Editing a minibinder against a DUF4760 domain protein

The target is a DUF4760 domain-containing protein from Agreia pratensis.

Target sequence: MRDLSPELFTLLAVVIGGVTSYVGGAMMERSRWRRERSARWDQNRFNSYVDFAQALKDESRIAMRIAAGRKAGPATDPLELAEGKRLYVAAEHRRSTLFEAVLLLGDSASIEAGRQWAQATWNVYLYVSKKAVPTTTTFNDLYKTAGMAREAFYAASRKSLEIRSIESSSWPSAESNKPRF

Starting binder: VEELVRMVRERIKGFSREQKRVALHFLIHPVTKIHRAGYLEGLFSDDNLELIAEFIRELEEMLRAL

Here is the predicted structure of the unmutated complex.
Amino acid sequence: MRDLSPELFTLLAVVIGGVTSYVGGAMMERSRWRRERSARWDQNRFNSYVDFAQALKDESRIAMRIAAGRKAGPATDPLELAEGKRLYVAAEHRRSTLFEAVLLLGDSASIEAGRQWAQATWNVYLYVSKKAVPTTTTFNDLYKTAGMAREAFYAASRKSLEIRSIESSSWPSAESNKPRF
Amino acid sequence: VEELVRMVRERIKGFSREQKRVALHFLIHPVTKIHRAGYLEGLFSDDNLELIAEFIRELEEMLRAL
């Protein structure tokens, strides 16, 4: 018999109502997910991905510095735990706000990959900031997961931008899948 | 949590597949912000935090099932 407090239930119900009314209303066929192939929209989408990624890298660095201060990772530029928590809160808020542009301008794959990278970074923070002393083994596993999620976001965002990779711009010669050198 | 999931399903049942995808993306983000803010500021009980996390997982599963 686990129920949300009435205040939280009401808050979430208001969020559900607001979001579904917005998506279902006058914005249905003209949602911000409609992407024009103008240079302005491509640039704005590119900037949203770059700004989000930079903010999330900054957030991740704070989590790493907390780990360093707790001797669970590389000893680079350590942060004391209470100060690290304060810096992380500000960085997480900034990154979360920048993700709103990714929601508005990005495709589903980039949005999901960005969310997964943010979640993996949050999981690192949760582990290194808890009362119990973190271990290096668990920190390394969580950090590796965040790094893989970062690479997945870069791959999704490159594909989303229709920016040809160096491999794509070097179309293979006839009968070979190997890129030209 | 079941009541909130039911509410979401009812409100989006007439949406196209793409509209459902957009709605779920736009739901997951603010609910996640509420969860993280509640955790970071010590505003919610552990039970409430766990229930909100469960709701987020249900929304992600709905999105995956599209």

All structures and changes in binding here are computed, not measured.

Trial 1. Problem: In the binder's helix 2, V22 packs on target V23, while A37 has no steady partner. How do V22A and A37R compare with the parent, meaning the best design so far? Solution: The variant is predicted to bind more tightly and becomes the parent. A22 only grazes V23, but R37 forms a salt bridge with target E92, and binder D47 gains one with target R2. These charge pairs may outweigh the lost packing, though neither edit is tested alone.

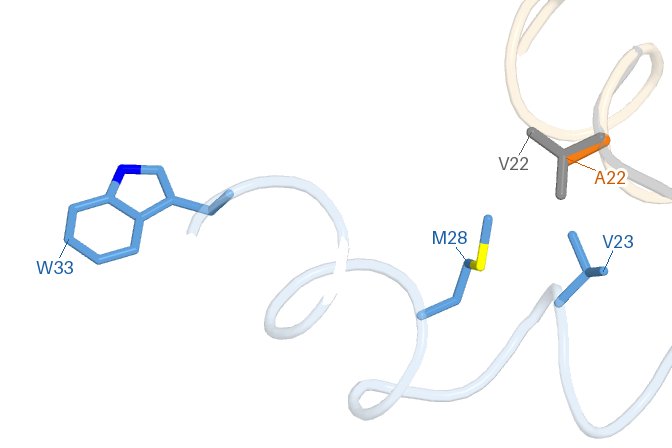
V22A near target V23, M28 and W33, with the old side chain gray, the new one orange and target residues blue. In every panel, a dashed line is a polar contact in that particular model; the text goes by what most predictions agree on, which may be fewer bonds.

Trial 2. Problem: Binder F26, in helix 2, lies against target Y22, L103 and L104, and D47, in helix 3, pairs with target R2. What follows from F26M and D47E? Solution: Predicted binding is about the same, so the parent stays. Of those partners, M26 keeps only Y22, and E47 hardly reaches R2. The contacts do not explain why these losses cost so little.

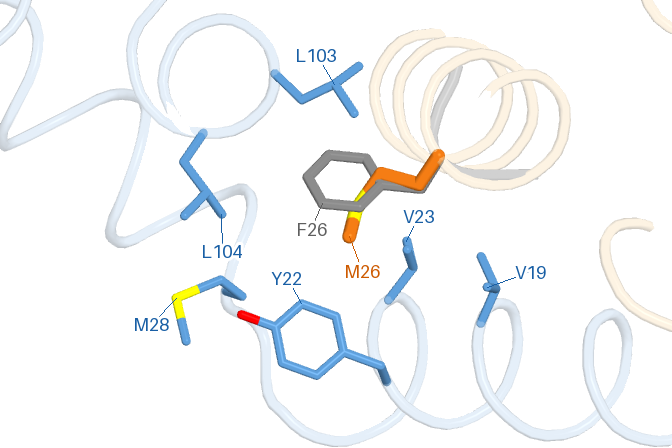
F26M among target Y22, L103 and L104.

Trial 3. Problem: In helix 2, binder Q19 brushes target V23 and G24, and K33 forms a salt bridge with target E100. What do Q19E and K33D do? Solution: The calculation has no clear preference, and the parent is kept. E19 packs on target M27. D33 trades the salt bridge for a hydrogen bond to target S96, but sits near the like charge of target E92. Gains and losses may cancel.

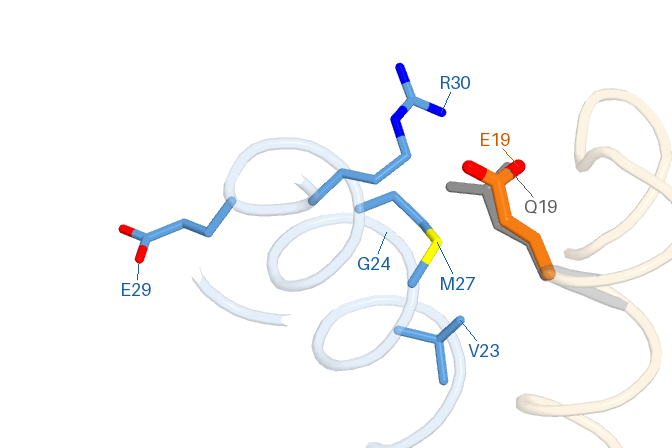
Q19E near target V23, G24 and M27.

Trial 4. Problem: Binder V8, in helix 1, touches target I16, and F15, in the following loop, covers target T20, V23 and G24. How do V8A and F15Y fare? Solution: The pair is disfavored by the calculation and dropped. A8 still touches I16, while Y15 hydrogen-bonds to the backbone of T20 but loses the ring's packing. One polar bond may be a poor exchange for that cover, and the smaller alanine could also contribute.

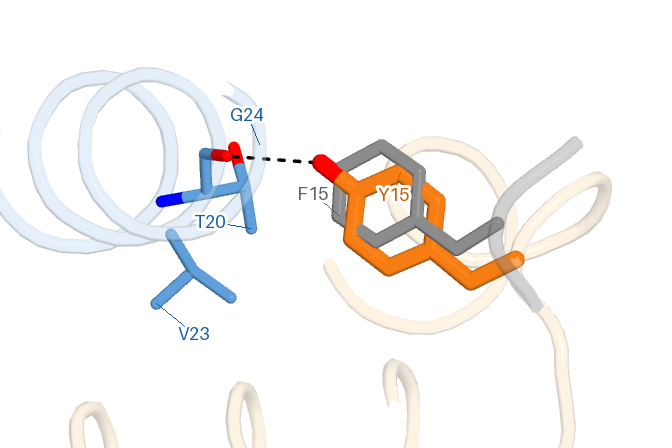
F15Y beside target T20, V23 and G24.

Trial 5. Problem: Along helix 1, binder E3 rests on target F9, and M7 on target A13 and I16. Do E3D and M7L matter? Solution: Predicted binding is essentially unchanged, and the parent stands. D3 and L7 keep the same partners, probably because each preserves the chemistry of the residue it replaces.

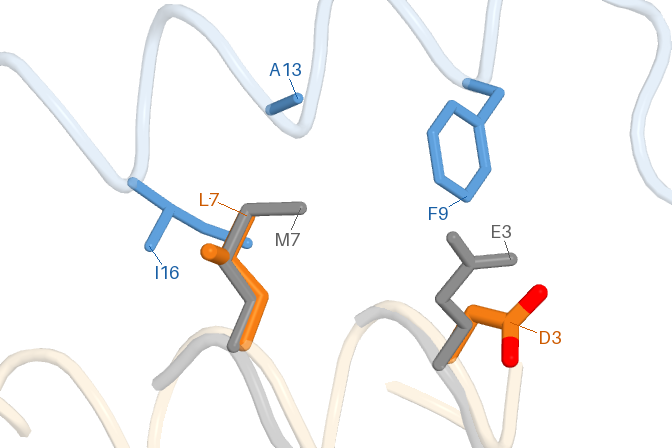
M7L and E3D against target F9, A13 and I16.

Trial 6. Problem: In helix 2, binder R21 skims target S108 and K33 pairs with target E100, while loop residue F44 packs on target L8. What comes of R21E, K33S and F44Y? Solution: This design is favored by the calculation, and all three edits carry forward. E21 hydrogen-bonds to S108, S33 hydrogen-bonds to target S96, and Y44 stays on L8. Serine makes the bond that aspartate made in trial 3 without placing a negative charge near target E92. That may help, but credit cannot be divided among the edits.

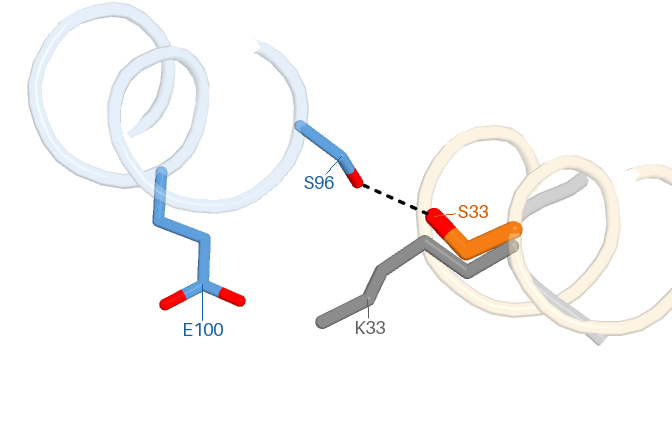
K33S near target S96 and E100.

Trial 7. Problem: Binder H29, in helix 2, hydrogen-bonds to the backbone of target S96 and packs on S96, F99 and L103. In helix 3, D47 pairs with target R2, and L51 packs on target R2, D3 and L4. What is the effect of H29Y, D47E and L51Q? Solution: The variant is predicted to bind far more weakly and is discarded. Y29 keeps the backbone bond and adds one to target E100, while Q51 bonds to the backbone of R2. However, E47 loses its partner, and binder S33 and N48 lose their hydrogen bonds. The larger ring may disturb the neighboring fit while helix 3 loosens.

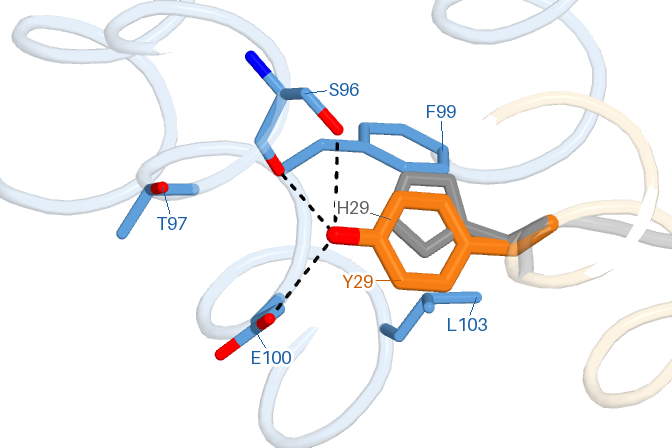
H29Y among target S96, F99, E100 and L103.

Trial 8. Problem: From helix 1, binder R11 hydrogen-bonds to target T20, S21 and the backbone of G17. In helix 2, A22 grazes target V23. Where do R11Y and A22L lead? Solution: Weaker binding is predicted, so the parent remains. Y11 packs on target I16 and T20, and L22 reaches target M27 and R30, but arginine's hydrogen bonds are gone. The new packing probably cannot replace a side chain that donates to several acceptors at once.

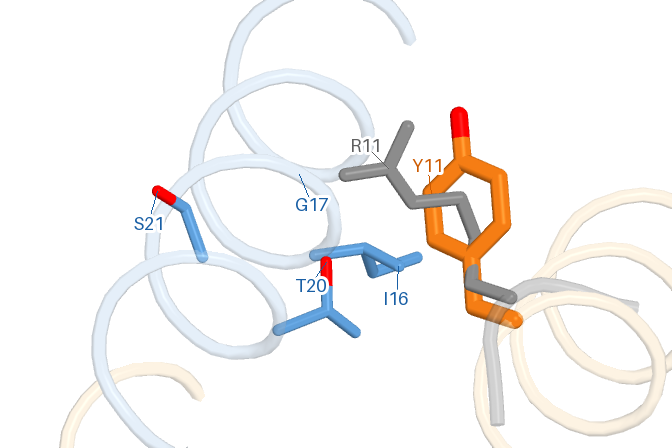
R11Y near target I16, G17, T20 and S21.

Trial 9. Problem: Binder L4, in helix 1, nestles against target F9, L12 and I16. Loop residue F15 covers target T20, V23 and G24, and V31, in helix 2, meets target L12. How does the design take L4W, F15L and V31A? Solution: The calculation strongly disfavors them, and none is kept. W4 touches target L4 and L12 but leaves F9 and I16, while L15 and A31 lack steady contacts. All three remain nonpolar, suggesting that this surface depends on side-chain size and shape too.

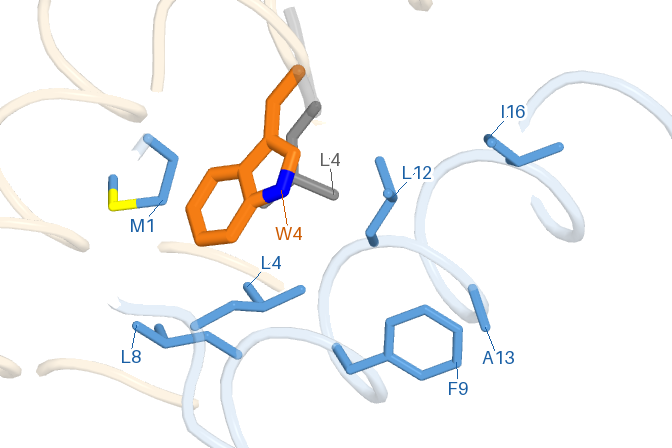
Binder L4W near target L4, F9, L12 and I16.

Trial 10. Problem: Binder R11 bonds to target G17, T20 and S21, whereas E41, in helix 2, has no steady partner. What happens when R11Y comes with E41R? Solution: The variant is predicted to bind much more weakly and is set aside. Y11 packs on target I16, G17 and T20 without hydrogen bonds, and R41 finds no partner. The edit shared with trial 8 points to the loss of R11, though the contacts do not explain the larger drop here.

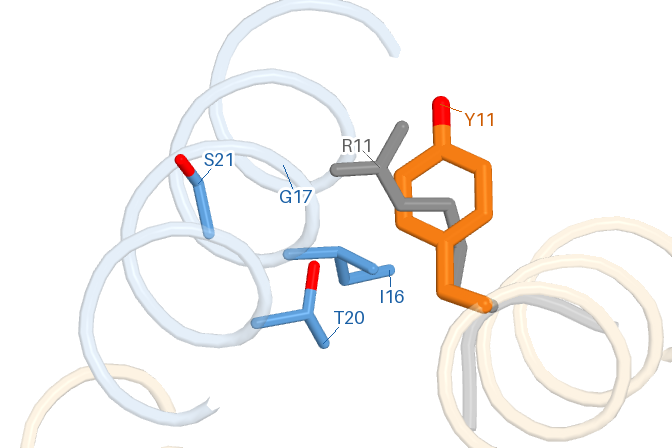
R11Y beside target I16, G17, T20 and S21.

Trial 11. Problem: Binder E3, in helix 1, touches target F9. In helix 2, E18 touches target M27, and R36 hydrogen-bonds to target Q119 and packs on W122, close to the like charge of target R95. What results from E3D, E18R and R36F? Solution: The set is heavily disfavored by the calculation, leaving the parent in place. The variant cannot be placed on the target reliably, so its contacts are unknown. Since E3D was tolerated in trial 5, suspicion falls on the charge reversal at 18 or the lost arginine at 36.

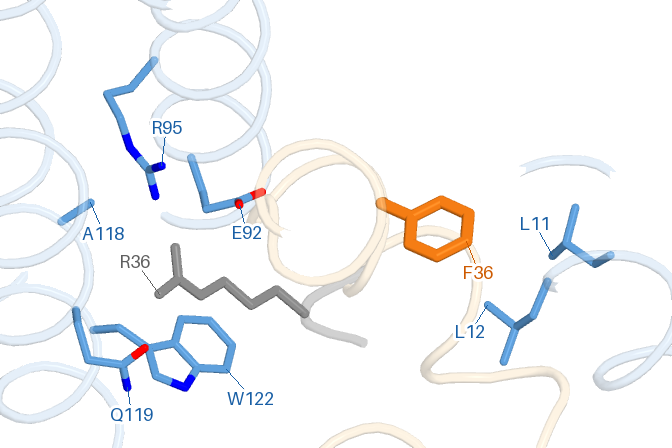
R36F, with the variant laid onto the parent's pose, near target R95, Q119 and W122.

Trial 12. Problem: Binder E3 rests on target F9, L27 in helix 2 packs on target V15, I16 and V19, and loop residue Y44 meets target L8. How do E3D, L27W and Y44M turn out? Solution: Predicted binding is far weaker, and the edits are dropped. The binder shifts, W27 keeps I16 and V19 but loses V15, and D3 and M44 have no steady partners. Binder L4 and M7 also leave target I16. Tryptophan may be too bulky here, although losing the ring at 44 could matter too.

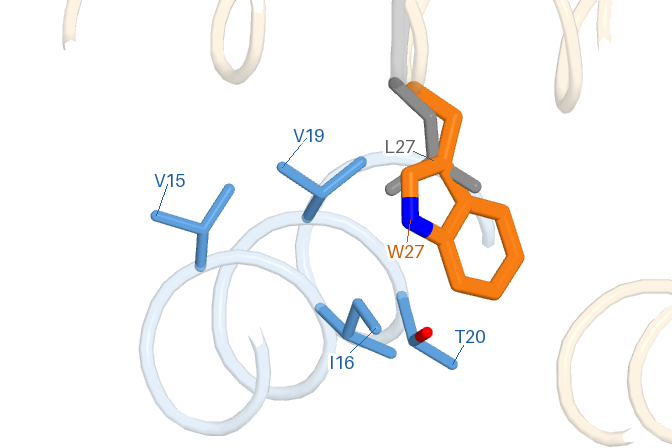
L27W against target V15, I16 and V19.

Trial 13. Problem: In helix 3, binder N48 hydrogen-bonds to the backbone of target S5 and touches L8, E50 pairs with target R2, and L51 packs on target R2, D3 and L4. What do N48M, E50Y and L51D bring? Solution: The calculation disfavors the variant, so the parent holds. D51 forms a salt bridge with R2, which Y50 only brushes. M48 keeps L8 without the backbone bond, and binder Y44 loses L8. Moving the salt bridge apparently does not repay the lost bond and packing.

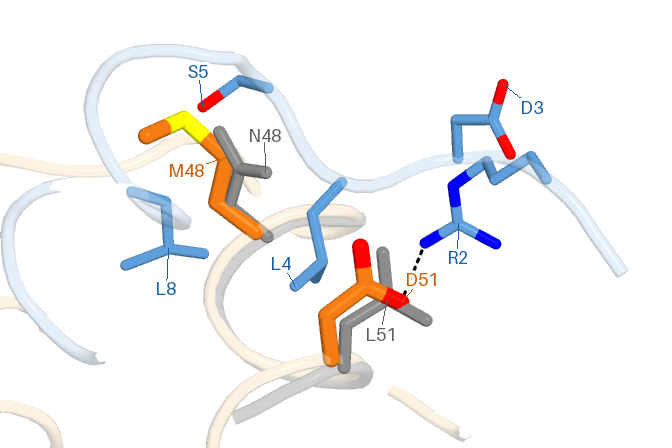
L51D and N48M near target R2, D3, L4, S5 and L8.

Trial 14. Problem: In helix 2, binder R36 engages target Q119 and W122 close to R95, and Y39 packs on target W122 and L126. What is the result of R36L and Y39R? Solution: Much weaker binding is predicted, and neither edit is kept. Both new side chains lack steady contacts, and binder E21 and H25 lose their bonds to target S108. Giving up both contacts with W122 may loosen the whole helix, outweighing any relief from repulsion by R95.

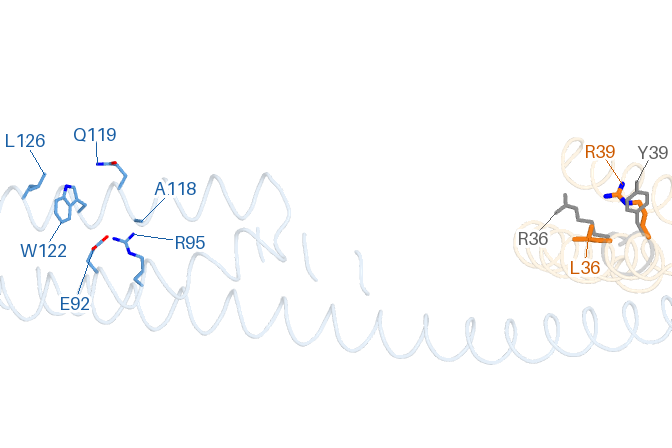
R36L and Y39R near target R95, Q119, W122 and L126.

Trial 15. Problem: Also in helix 2, binder E21 hydrogen-bonds to target S108, while R36 bonds to target Q119 and lies on W122. How do E21Q and R36W compare with the parent? Solution: The variant is predicted to bind more weakly and is passed over. It moves to a different surface, with Q21 bonding to target Q43 and N47, and W36 packing on target Y143, K144, G147 and M148. As with phenylalanine and leucine, the replacement at 36 may be unable to stand in for arginine's reach and bond to Q119.

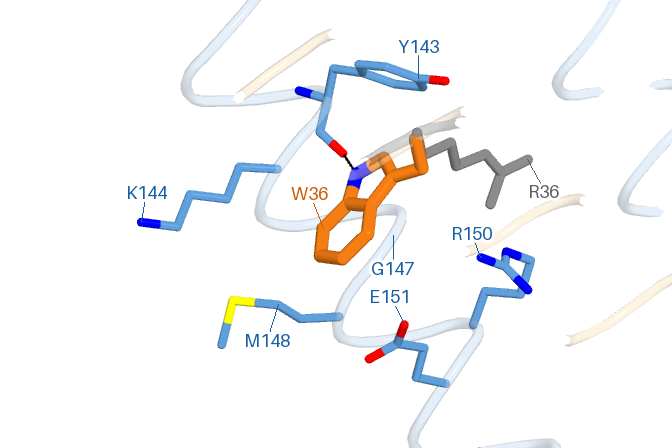
R36W, with the old binder laid onto the new pose, near target Y143, K144, G147 and M148.

Trial 16. Problem: Binder F26, in helix 2, packs on target Y22, L103 and L104. In helix 3, D47 pairs with target R2, and L51 covers target R2, D3 and L4. What do F26R, D47E and L51Q change? Solution: They are disfavored by the calculation and not adopted. R26 keeps Y22 and bonds to the backbone of L103, E47 touches R2 without a salt bridge, and Q51 bonds to the backbone of R2 but packs only on L4. Binder N48 loses its bond to target S5, as in trial 7. Because trial 2 tolerated D47E and reduced packing at 26, the likelier costs are a charge on this nonpolar patch or the loss of L51.

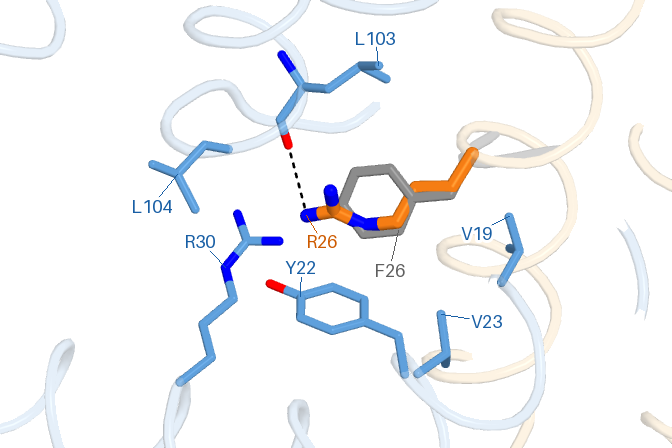
F26R among target Y22, L103 and L104.

The best design overall comes from trial 6 and carries R21E, V22A, K33S, A37R and F44Y. It is predicted to bind far more tightly than the start, with a confidently modelled interface, although the salt bridge from binder R37 to target E92 does not persist in it.

Final binder: VEELVRMVRERIKGFSREQKEAALHFLIHPVTSIHRRGYLEGLYSDDNLELIAEFIRELEEMLRAL

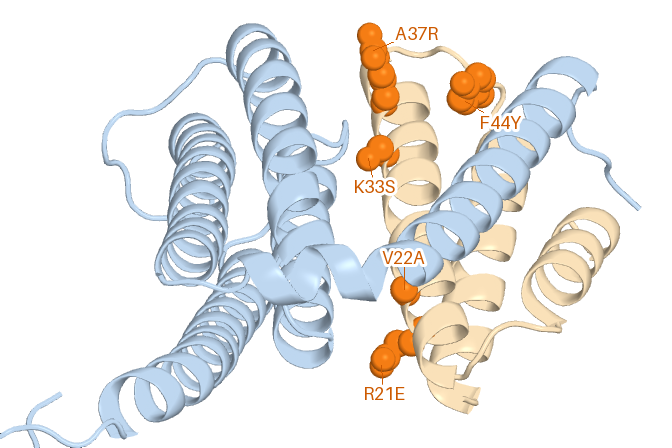
The whole final complex, with the target pale blue, the binder pale orange and side chains that differ from the start as orange spheres.

For this target, the predictions favor well-fitted nonpolar side chains along the helix running from target L8 to G24: binder L4, V8, F15, L27 and V31, methionine or leucine at 7, and an aromatic ring at 44. Phenylalanine or methionine suits position 26, against target Y22, and tyrosine suits 39, against target W122.

The favored polar anchors are binder R11 at target G17, T20 and S21, R36 at target Q119 and W122, and H29 and S33 at target S96. Binder E21 and H25 hold target S108. On the target's N-terminal loop, binder D47 and E50 pair with R2, N48 bonds to S5, and L51 supplies packing.

Since edits always come in groups, these single-position preferences are inferences. The predictions argue against replacing binder R11 or R36 with nonpolar or aromatic residues, putting tryptophan at 4 or 27, changing F15, or making L51 polar.